User: The target is a nucleotidyltransferase from Bacteroidota, possibly just one domain of it: MSYIDSHIDSINALCIKYNVNSLHVFGSAVTDRFNEDSDIDFLVVFESPVKYDYFNNYFDFKYALEDLLKRNIDLVEMKSIRNKYFLNEVNATKRKIYGN

The starting binder is an antibody Fv: VH: EVQLVQSGAEVKKPGASVKVSCKASGYTFTNAFIHWVRQAPGQGLEWIGGIRTNIGEAFYRRKFQGRVTMTADTSTSTVYMELSSLRSEDTAVYYCAREGRGLGLAFAYWGQGTLVTVSS VL: DVQVTQSPSSLSASVGDRVTITCRSSQSLELPPGRNKLSWYLHKPGKAPQLLIYEASKRASGVPDRFSGSGSGTDFTLTISSLQPEDFATYYCQQTYRAPLTFGQGTKVEIK

Predicted complex (target, then binder):
């Protein structure tokens, strides 16, 4: 969390740039297990894709976060989650970064 | 591990449609797309488009826009590509493919291919 | 759209030869900096394509070390250090920087 918090203004700028409605962090990044080798898991909701190229927007955002945070990013969309056990883990650990 | 198994060969007349299936087995990565690539006889590989299976968001190469539709059935882990208004130049082997995790969208997993022949 | 162009279109070689194939992109494939979104595939008739190299220089799992990739930005090279009988195939580069995820036209490596 402190590593993510130190980049919060830059993360918020990327969210604005890439049509993000809300962003949460979850998984190991919100635990004491987080280290320099850890991936970061983000839970994202994008604005409706009527006004932007969904596919390229998704990957441009992902790659921008990887550049900013110097590690691999798993960018999971809320509505793509089908597994109840995974959803429970996400809800138990998620913390808001951006949006309402 | 991801495995992609496609439907069998099809023979179609010009003007018809074809619907090719691609069934995924093994673990499904929530962040992955299924892509479609074709190869016409004597030609190279051509990316057609892709779909994010769990939410149904698709993107198509412009030349196929209006003729191609990709859909997903999450209950059977199957993606479909339908190509309409077939022409003889649509004769090709059609592949589904999926990125490997952390490989920069490189296609690590491929279906076996489906030959679609369009002839009068 | 991002275009990638391979050279040569075909070549003839013998077992044991060193083979190089180039791929040139119409724009830089670096995203983020230091990571180049270019892949190389091997394709034989009747078989699915096989990933050889991802992110310009990284070998995919199970790929022999005679295959190597290099380059950055717009200029990339696939090298086969000592050609084996199973390496006679068509090779494709692909940019994965931005959709449409375009392939090069292919390089056919034939037995001399």
């Amino acid at each position: 969390m402190s590593y993510i918090d130190s980049h919060i203004d830059s993360i918020n700028a990327l969210c604005i740039k890439y049509n993000v409605n809300s962003l949460h962090v979850f998984g190991s990044a919100v635990t004491d297990r987080f280290n320099e080798d850890s991936d970061i898991d983000f839970l994202v909701v994008f604005e409706s894709p009527v006004k932007y190229d969904y596919f390229n927007n998704y990957f441009d955002f992902k790659y921008a976060l990887e550049d900013l945070l110097k590690r691999n990013i798993d960018l999971v969309e809320m509505k793509s989650i089908r597994n109840k056990y995974f959803l429970n883990e996400v809800n138990a650990t998620k913390r808001k970064i951006y949006g309402n | 591990e991801v495995q992609l198994v496609q439907s069998g060969a099809e023979v179609k007349k010009p003007g018809a449609s074809v619907k090719v299936s691609c069934k995924a087995s093994g673990y499904t990565f929530t962040n992955a797309f299924i892509h479609w690539v074709r190869q016409a006889p004597g030609q190279g590989l051509e990316w057609i488009g892709g779909i994010r299976t769990n939410i149904g968001e698709a993107f198509y190469r412009r030349k196929f826009q209006g003729r191609v539709t990709m859909t997903a059935d999450t209950s059977t882990s199957t993606v479909y590509m339908e190509l309409s208004s077939l022409r003889s130049e649509d004769t090709a082997v059609y592949y589904c493919a999926r990125e490997g995790r952390g490989l920069g969208l490189a296609f690590a997993y491929w279906g076996q291919g489906t030959l679609v022949t369009v002839s009068s | 759209d991002v275009q990638v162009t391979q050279s040569p279109s075909s070549l003839s070689a013998s077992v044991g030869d060193r083979v190089t194939i180039t791929c040139r992109s119409s724009q830089s494939l670096e995203l983020p900096p230091g990571r180049n979104k270019l892949s190389w595939y091997l394709h034989k008739p009747g078989k699915a394509p096989q990933l050889l190299i991802y992110e310009a220089s990284k070998r995919a799992s199970g790929v022999p070390d005679r295959f190597s990739g290099s380059g950055s930005g717009t200029d990339f090279t696939l090298t086969i250090s000592s050609l084996q009988p199973e390496d006679f195939a068509t090779y494709y580069c692909q940019q994965t920087y931005r959709a449409p995820l375009t392939f090069g036209q292919g390089t056919k490596v034939e037995i001399k």

Where do they meet?

Model: All structures and outcomes here are computed predictions, with no experimental measurement behind them. Numbering is sequential along each chain; binder residues carry VH or VL, and the others belong to the target.

The site centres on an aromatic, helical patch of Tyr54, Phe55, Tyr58, Phe59 and Tyr63, covered by binder residues including VH Phe33 and VH Leu105. Around it, acidic target residues form salt bridges: Glu77 with VH Arg52, Asp39 and Asp74 with VH Arg101, Glu66 with VL Arg35, and Asp60 with VL Arg98. Each variant is compared with the template, meaning the best design so far.

User: What does VH L105V do?

Model: It is expected to make little difference. In CDR-H3, the shorter valine keeps leucine's contact with target Phe59 and adds Phe55 and a backbone hydrogen bond to Tyr63. VH Arg52 gains Tyr54, while VL Leu31 loses Tyr63. The starting design remains the template.

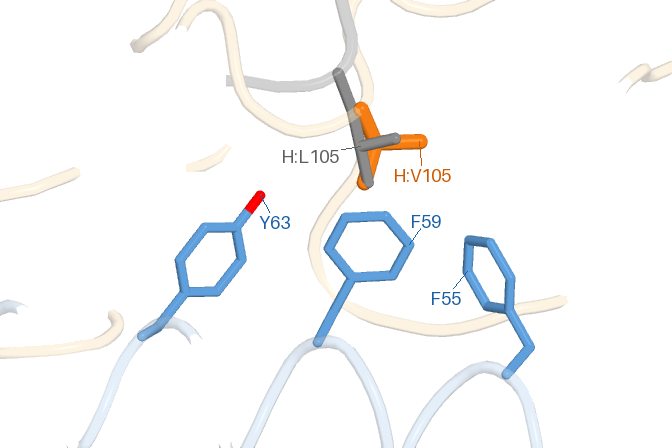
VH L105V, with the old side chain in gray, the new one in orange, and target Phe55, Phe59 and Tyr63 in blue. Each close-up shows one of several predicted models, with close polar atoms joined by dashes; the discussion ignores those that don't recur across predictions.

User: What about VH N31W?

Model: This mutation is expected to hurt. The CDR-H1 asparagine rests against target Val76, whereas tryptophan reaches Phe86 instead, and VH Asn54 loses its hydrogen bonds to Ser80 and Arg82. The bulky ring may displace the neighbouring loop.

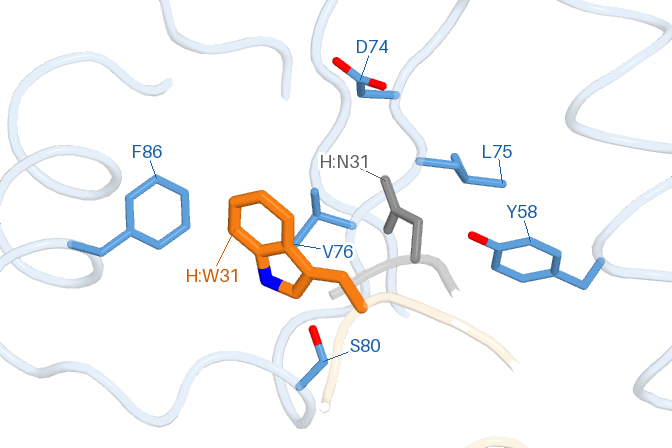
VH N31W beside target residues including Val76, Ser80 and Phe86.

User: How does VH R52M fare?

Model: It comes out about even, so the template stays. Methionine in CDR-H2 gives up the salt bridge to target Glu77 but lies against Tyr54 as well as Tyr58. VH Ile55 picks up Glu77, and VH Asn54 loses its hydrogen bonds. Added packing may offset the lost polar contacts.

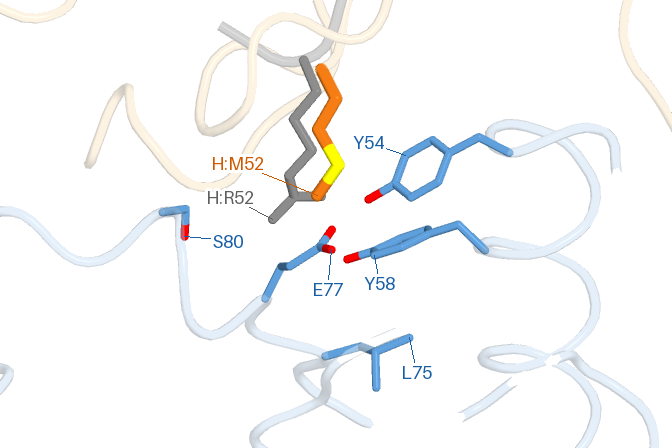
VH R52M with target Tyr54, Tyr58, Leu75, Glu77 and Ser80.

User: And VL A99S?

Model: No real change is expected. Like alanine, serine at this CDR-L3 position touches target Phe55 and makes a backbone hydrogen bond to Asn56. Its hydroxyl adds a bond to Asp53, which may only repay the cost of shedding water.

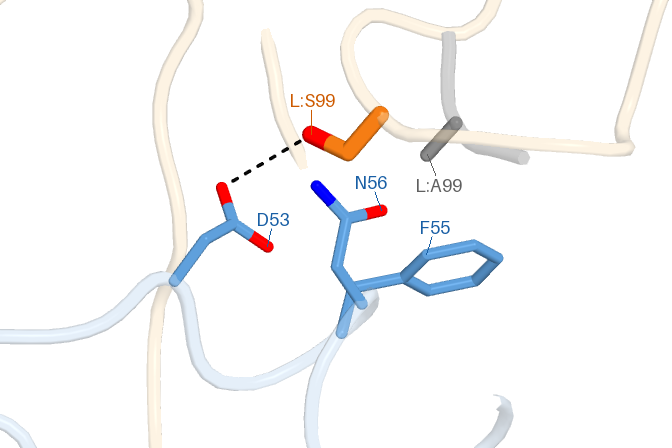
VL A99S with target Asp53, Phe55 and Asn56.

User: What happens with VH I55N?

Model: The predicted effect is neutral. Isoleucine in CDR-H2 sits against target Lys79 and Ser80, while asparagine only grazes Tyr54 and Glu77, and the hydrogen bonds from VH Asn54 disappear. The contacts do not explain why these losses are tolerated.

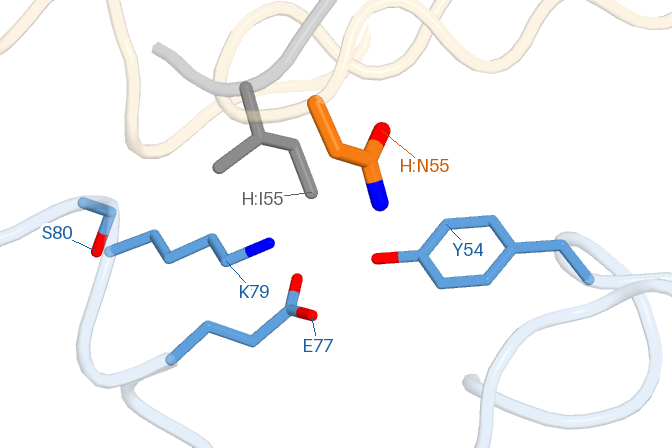
VH I55N with target Tyr54, Glu77, Lys79 and Ser80.

User: And next door, VH N54G?

Model: This one is expected to help, and it becomes the template. Glycine gives up asparagine's hydrogen bond and packing with target Ser80 but keeps the backbone bond to Arg82. VH Ile55 also leaves Ser80, and both it and VH Arg52 settle against Glu77. Glycine's small size and backbone freedom may let CDR-H2 fit more comfortably.

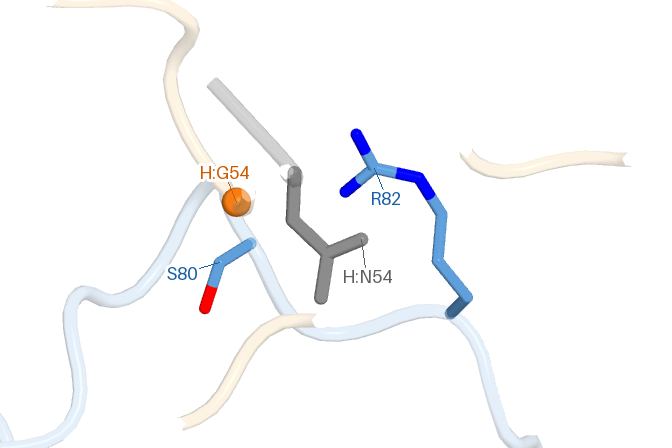
VH N54G with target Ser80 and Arg82.

User: With VH Gly54 in place, what does VH R52P do?

Model: It is expected to hurt. In this template, the arginine hydrogen-bonds to target Tyr58 and the Leu75 backbone and pairs with Glu77. Proline merely brushes Tyr54, while VH Gly54 loses Arg82 and VH Leu105 loses Phe55. Its rigid ring probably distorts the loop while offering little contact in return.

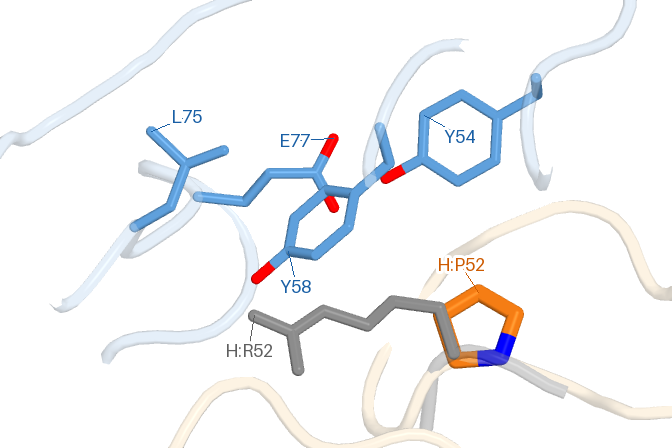
VH R52P with target Tyr54, Tyr58, Leu75 and Glu77.

User: What is the prediction for VL R98S?

Model: Serine is expected to hurt badly. The CDR-L3 arginine lies along target Asn56 and forms a salt bridge with Asp60. The variant cannot be placed reliably on the target, so its contacts are unknown, but losing that charge pair is a plausible cause.

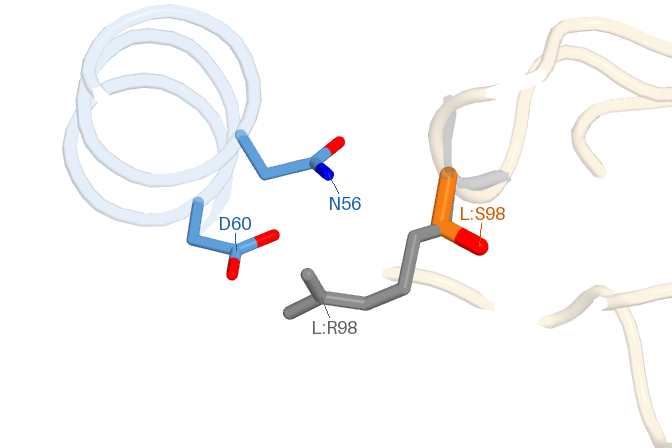
VL R98S overlaid on the template's pose, with target Asn56 and Asp60.

User: How about VH R52N?

Model: It is expected to be roughly neutral and is not kept. Asparagine replaces arginine's contacts with hydrogen bonds to target Tyr54 and Glu77, and leans on Tyr54. This suggests that a short, uncharged side chain can stand in for the salt bridge if it stays engaged.

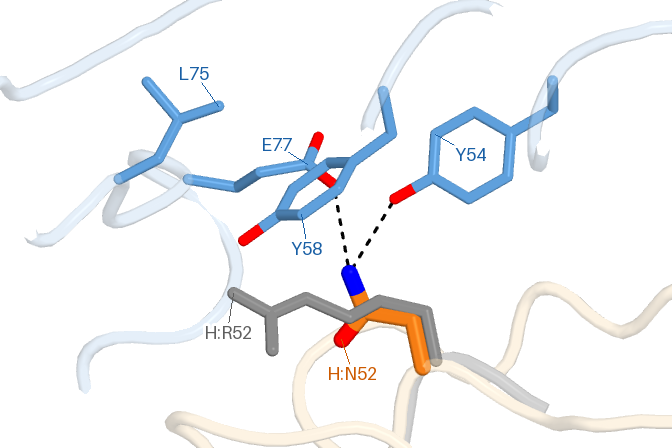
VH R52N with target Tyr54, Tyr58, Leu75 and Glu77.

User: What does VH I55D change?

Model: The mutation is expected to hurt. The template's isoleucine touches target Tyr54, Glu77 and Lys79; aspartate touches Lys79 and Ser80. VH Glu57 gains a salt bridge to Lys79, but VH Arg52 leaves Tyr58 and Leu75 and ends up near that same positive lysine. Repulsion between the aspartate and Glu77 may drive the rearrangement.

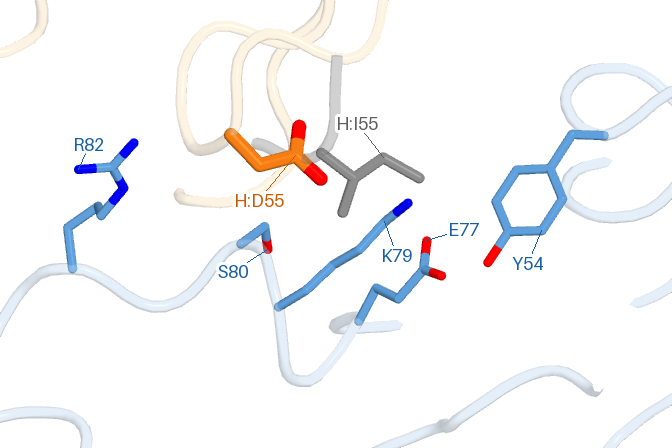
VH I55D with target Tyr54, Glu77, Lys79, Ser80 and Arg82.

User: And VH I55V?

Model: Valine is expected to hurt too. One carbon smaller, it keeps target Glu77 and Lys79 but no longer reaches Tyr54, and VH Arg52 loses its packing against Glu77. A new contact between VH Thr30 and Ser80 apparently does not compensate.

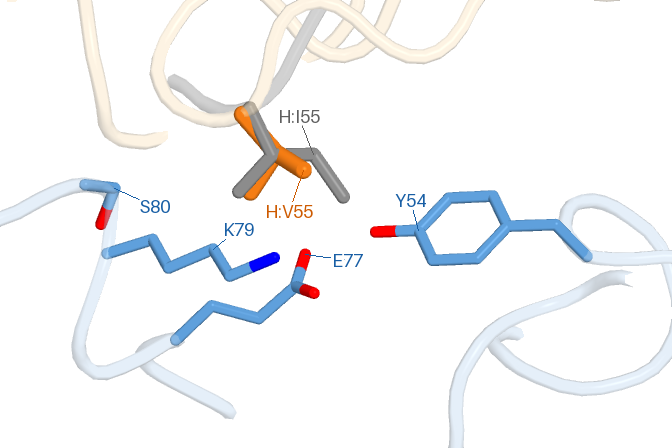
VH I55V with target Tyr54, Glu77, Lys79 and Ser80.

User: What about VH F59V?

Model: Little change is expected, and the template stands. Either side chain at this CDR-H2 position contacts target Phe55, although with valine VH Arg52 sits less snugly on Glu77. A smaller hydrophobic group seems sufficient here.

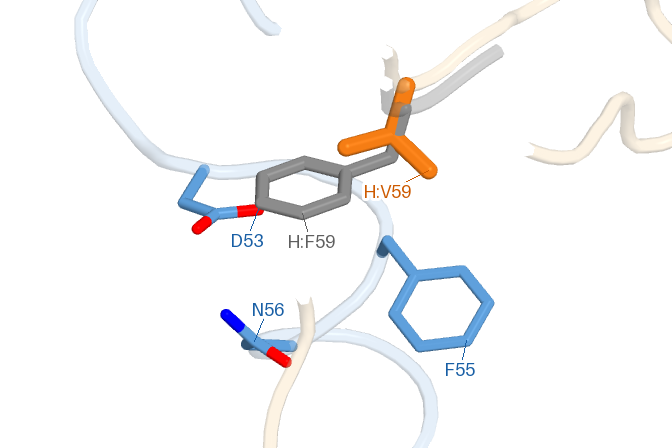
VH F59V with target Asp53, Phe55 and Asn56.

User: How does VH I55Y compare?

Model: It is expected to hurt. Tyrosine keeps target Lys79 but trades Tyr54 and Glu77 for Ser80. VH Thr30 gains Ser80 and Arg82, while VH Arg52 loses its hydrogen bonds to Tyr58 and Leu75. Aspartate, valine and tyrosine all forfeit Tyr54, so isoleucine's shape may matter once VH Gly54 is present.

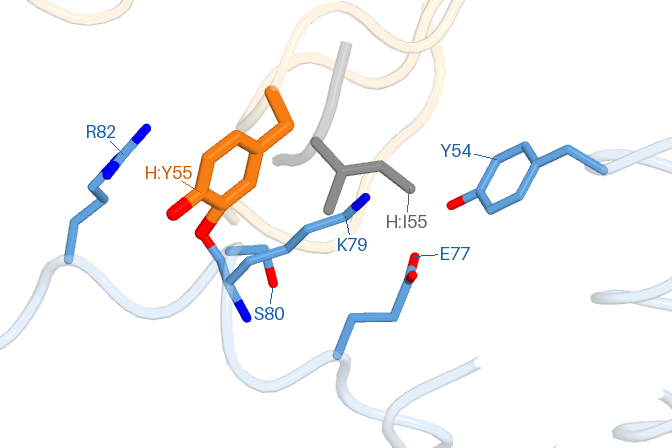
VH I55Y with target Tyr54, Glu77, Lys79, Ser80 and Arg82.

User: What happens with VL R98N?

Model: This is expected to hurt severely. As with serine, no trustworthy arrangement of the complex emerges. Asparagine is polar, but lacks the length and positive charge that arginine brings to target Asn56 and Asp60, so polarity alone appears insufficient.

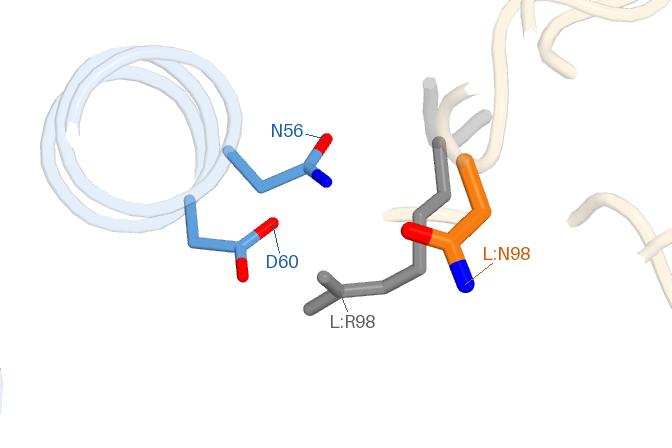
VL R98N overlaid on the template's pose, with target Asn56 and Asp60.

User: And VH E99W?

Model: Tryptophan here is expected to hurt. The CDR-H3 glutamate only skims target Phe59, and its replacement finds no lasting contact. VH Thr30 and VH Glu57 gain contacts, but VH Arg101 loses its Asp39 salt bridge, and VH Arg52 loses its Leu75 bond and Glu77 packing. The added bulk may act indirectly by shifting the loops.

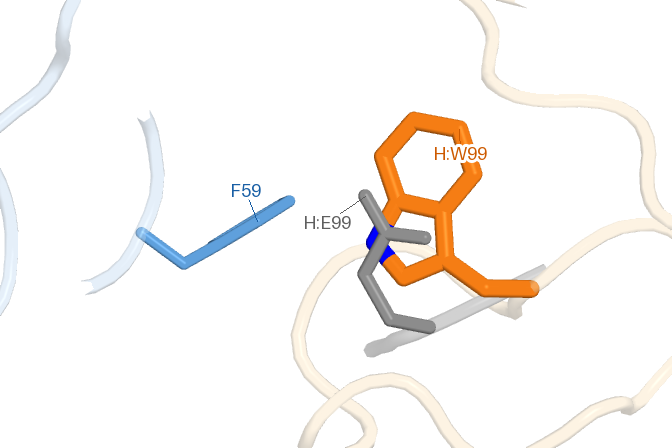
VH E99W with target Phe59.

User: What does VH F33L do?

Model: It is expected to hurt a great deal. The CDR-H1 phenylalanine nestles among target Phe55, Tyr58 and Phe59, and leucine fails to reach Tyr58. VH Arg52 also loosens from Leu75 and Glu77, and VH Leu105 loses Phe55. A broad, flat ring probably fills this aromatic cluster in a way that a branched chain cannot.

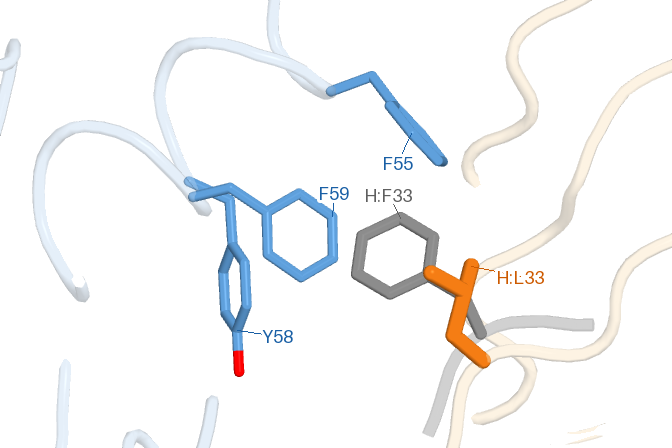
VH F33L with target Phe55, Tyr58 and Phe59.

User: How does VH R52H fare?

Model: Histidine is expected to help, and joins VH N54G in the template. It gives up arginine's salt bridge and hydrogen bonds, resting instead against target Tyr54 and Glu77. VH Thr30 gains hydrogen bonds and packing with Ser80, although VH Ile55 loses Tyr54 and VH Arg101 loses Asp39. The compact ring may take over the Tyr54 contact while letting CDR-H1 approach more closely.

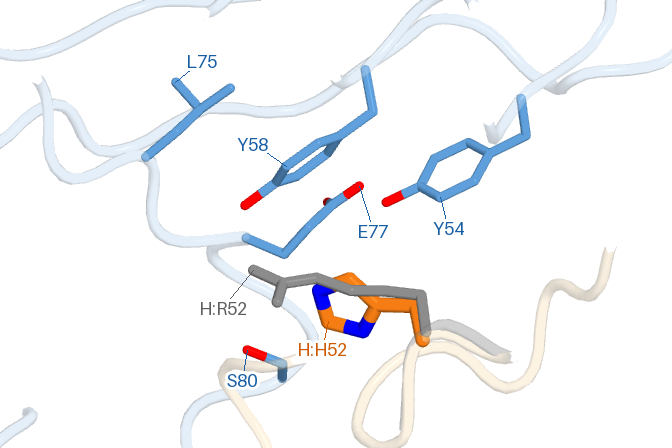
VH R52H with target Tyr54, Tyr58, Leu75, Glu77 and Ser80.

User: What about VL K37M?

Model: It is expected to help and is carried forward. Lysine and methionine in CDR-L1 both lie against target Tyr63. Nearby, the Asp67 contact passes from VL Pro32 to VL Pro33, and VL Leu101 loses Phe55. Lysine forms no salt bridge with the target here, so methionine may offer similar packing without the cost of partly burying a charge.

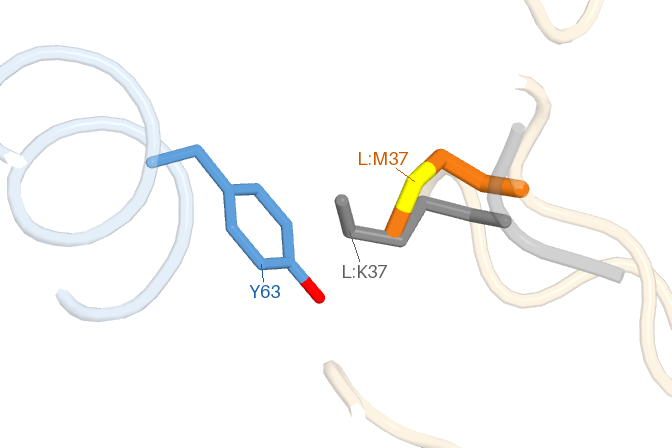
VL K37M with target Tyr63.

User: Which design comes out best overall?

Model: The one combining VH R52H, VH N54G and VL K37M. It is predicted to be far better than the start, and its interface is modelled with confidence.

Its sequence is: VH: EVQLVQSGAEVKKPGASVKVSCKASGYTFTNAFIHWVRQAPGQGLEWIGGIHTGIGEAFYRRKFQGRVTMTADTSTSTVYMELSSLRSEDTAVYYCAREGRGLGLAFAYWGQGTLVTVSS VL: DVQVTQSPSSLSASVGDRVTITCRSSQSLELPPGRNMLSWYLHKPGKAPQLLIYEASKRASGVPDRFSGSGSGTDFTLTISSLQPEDFATYYCQQTYRAPLTFGQGTKVEIK

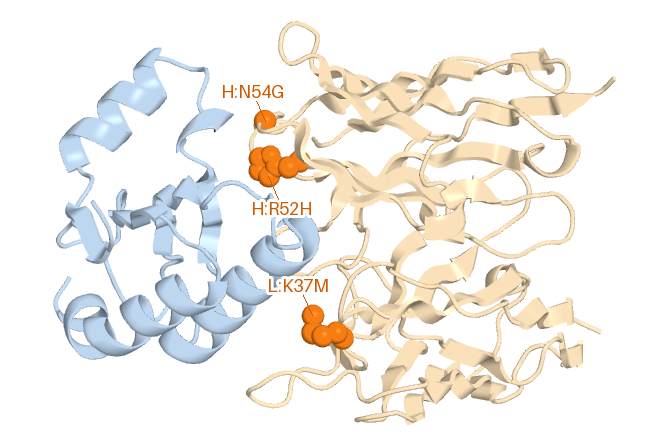
The whole final complex, with the target in pale blue, the binder in pale orange and the side chains that differ from the start as orange spheres.

User: What does this target want from a binder?

Model: The predictions favor, above all, an aromatic ring at VH 33 within the target's Tyr54, Phe55, Tyr58 and Phe59 cluster, and a long, positive side chain at VL 98 facing Asp60. Around the aromatic patch they favor hydrophobic cover: methionine at VL 37 against Tyr63, and nonpolar residues at VH 59 and VH 105, where valine does about as well as the originals.

In CDR-H2 they favor close fit, with histidine at VH 52 against target Tyr54 and Glu77, glycine at VH 54 bonding through its backbone to Arg82, and isoleucine at VH 55. Salt bridges appear unequal in value, since the one to Glu77 is dispensable, while both mutations removing the arginine opposite Asp60 are expected to hurt greatly.

The changes to avoid are short, neutral residues at VL 98, leucine at VH 33, tryptophan at VH 31 or VH 99, proline at VH 52, and aspartate, valine or tyrosine at VH 55.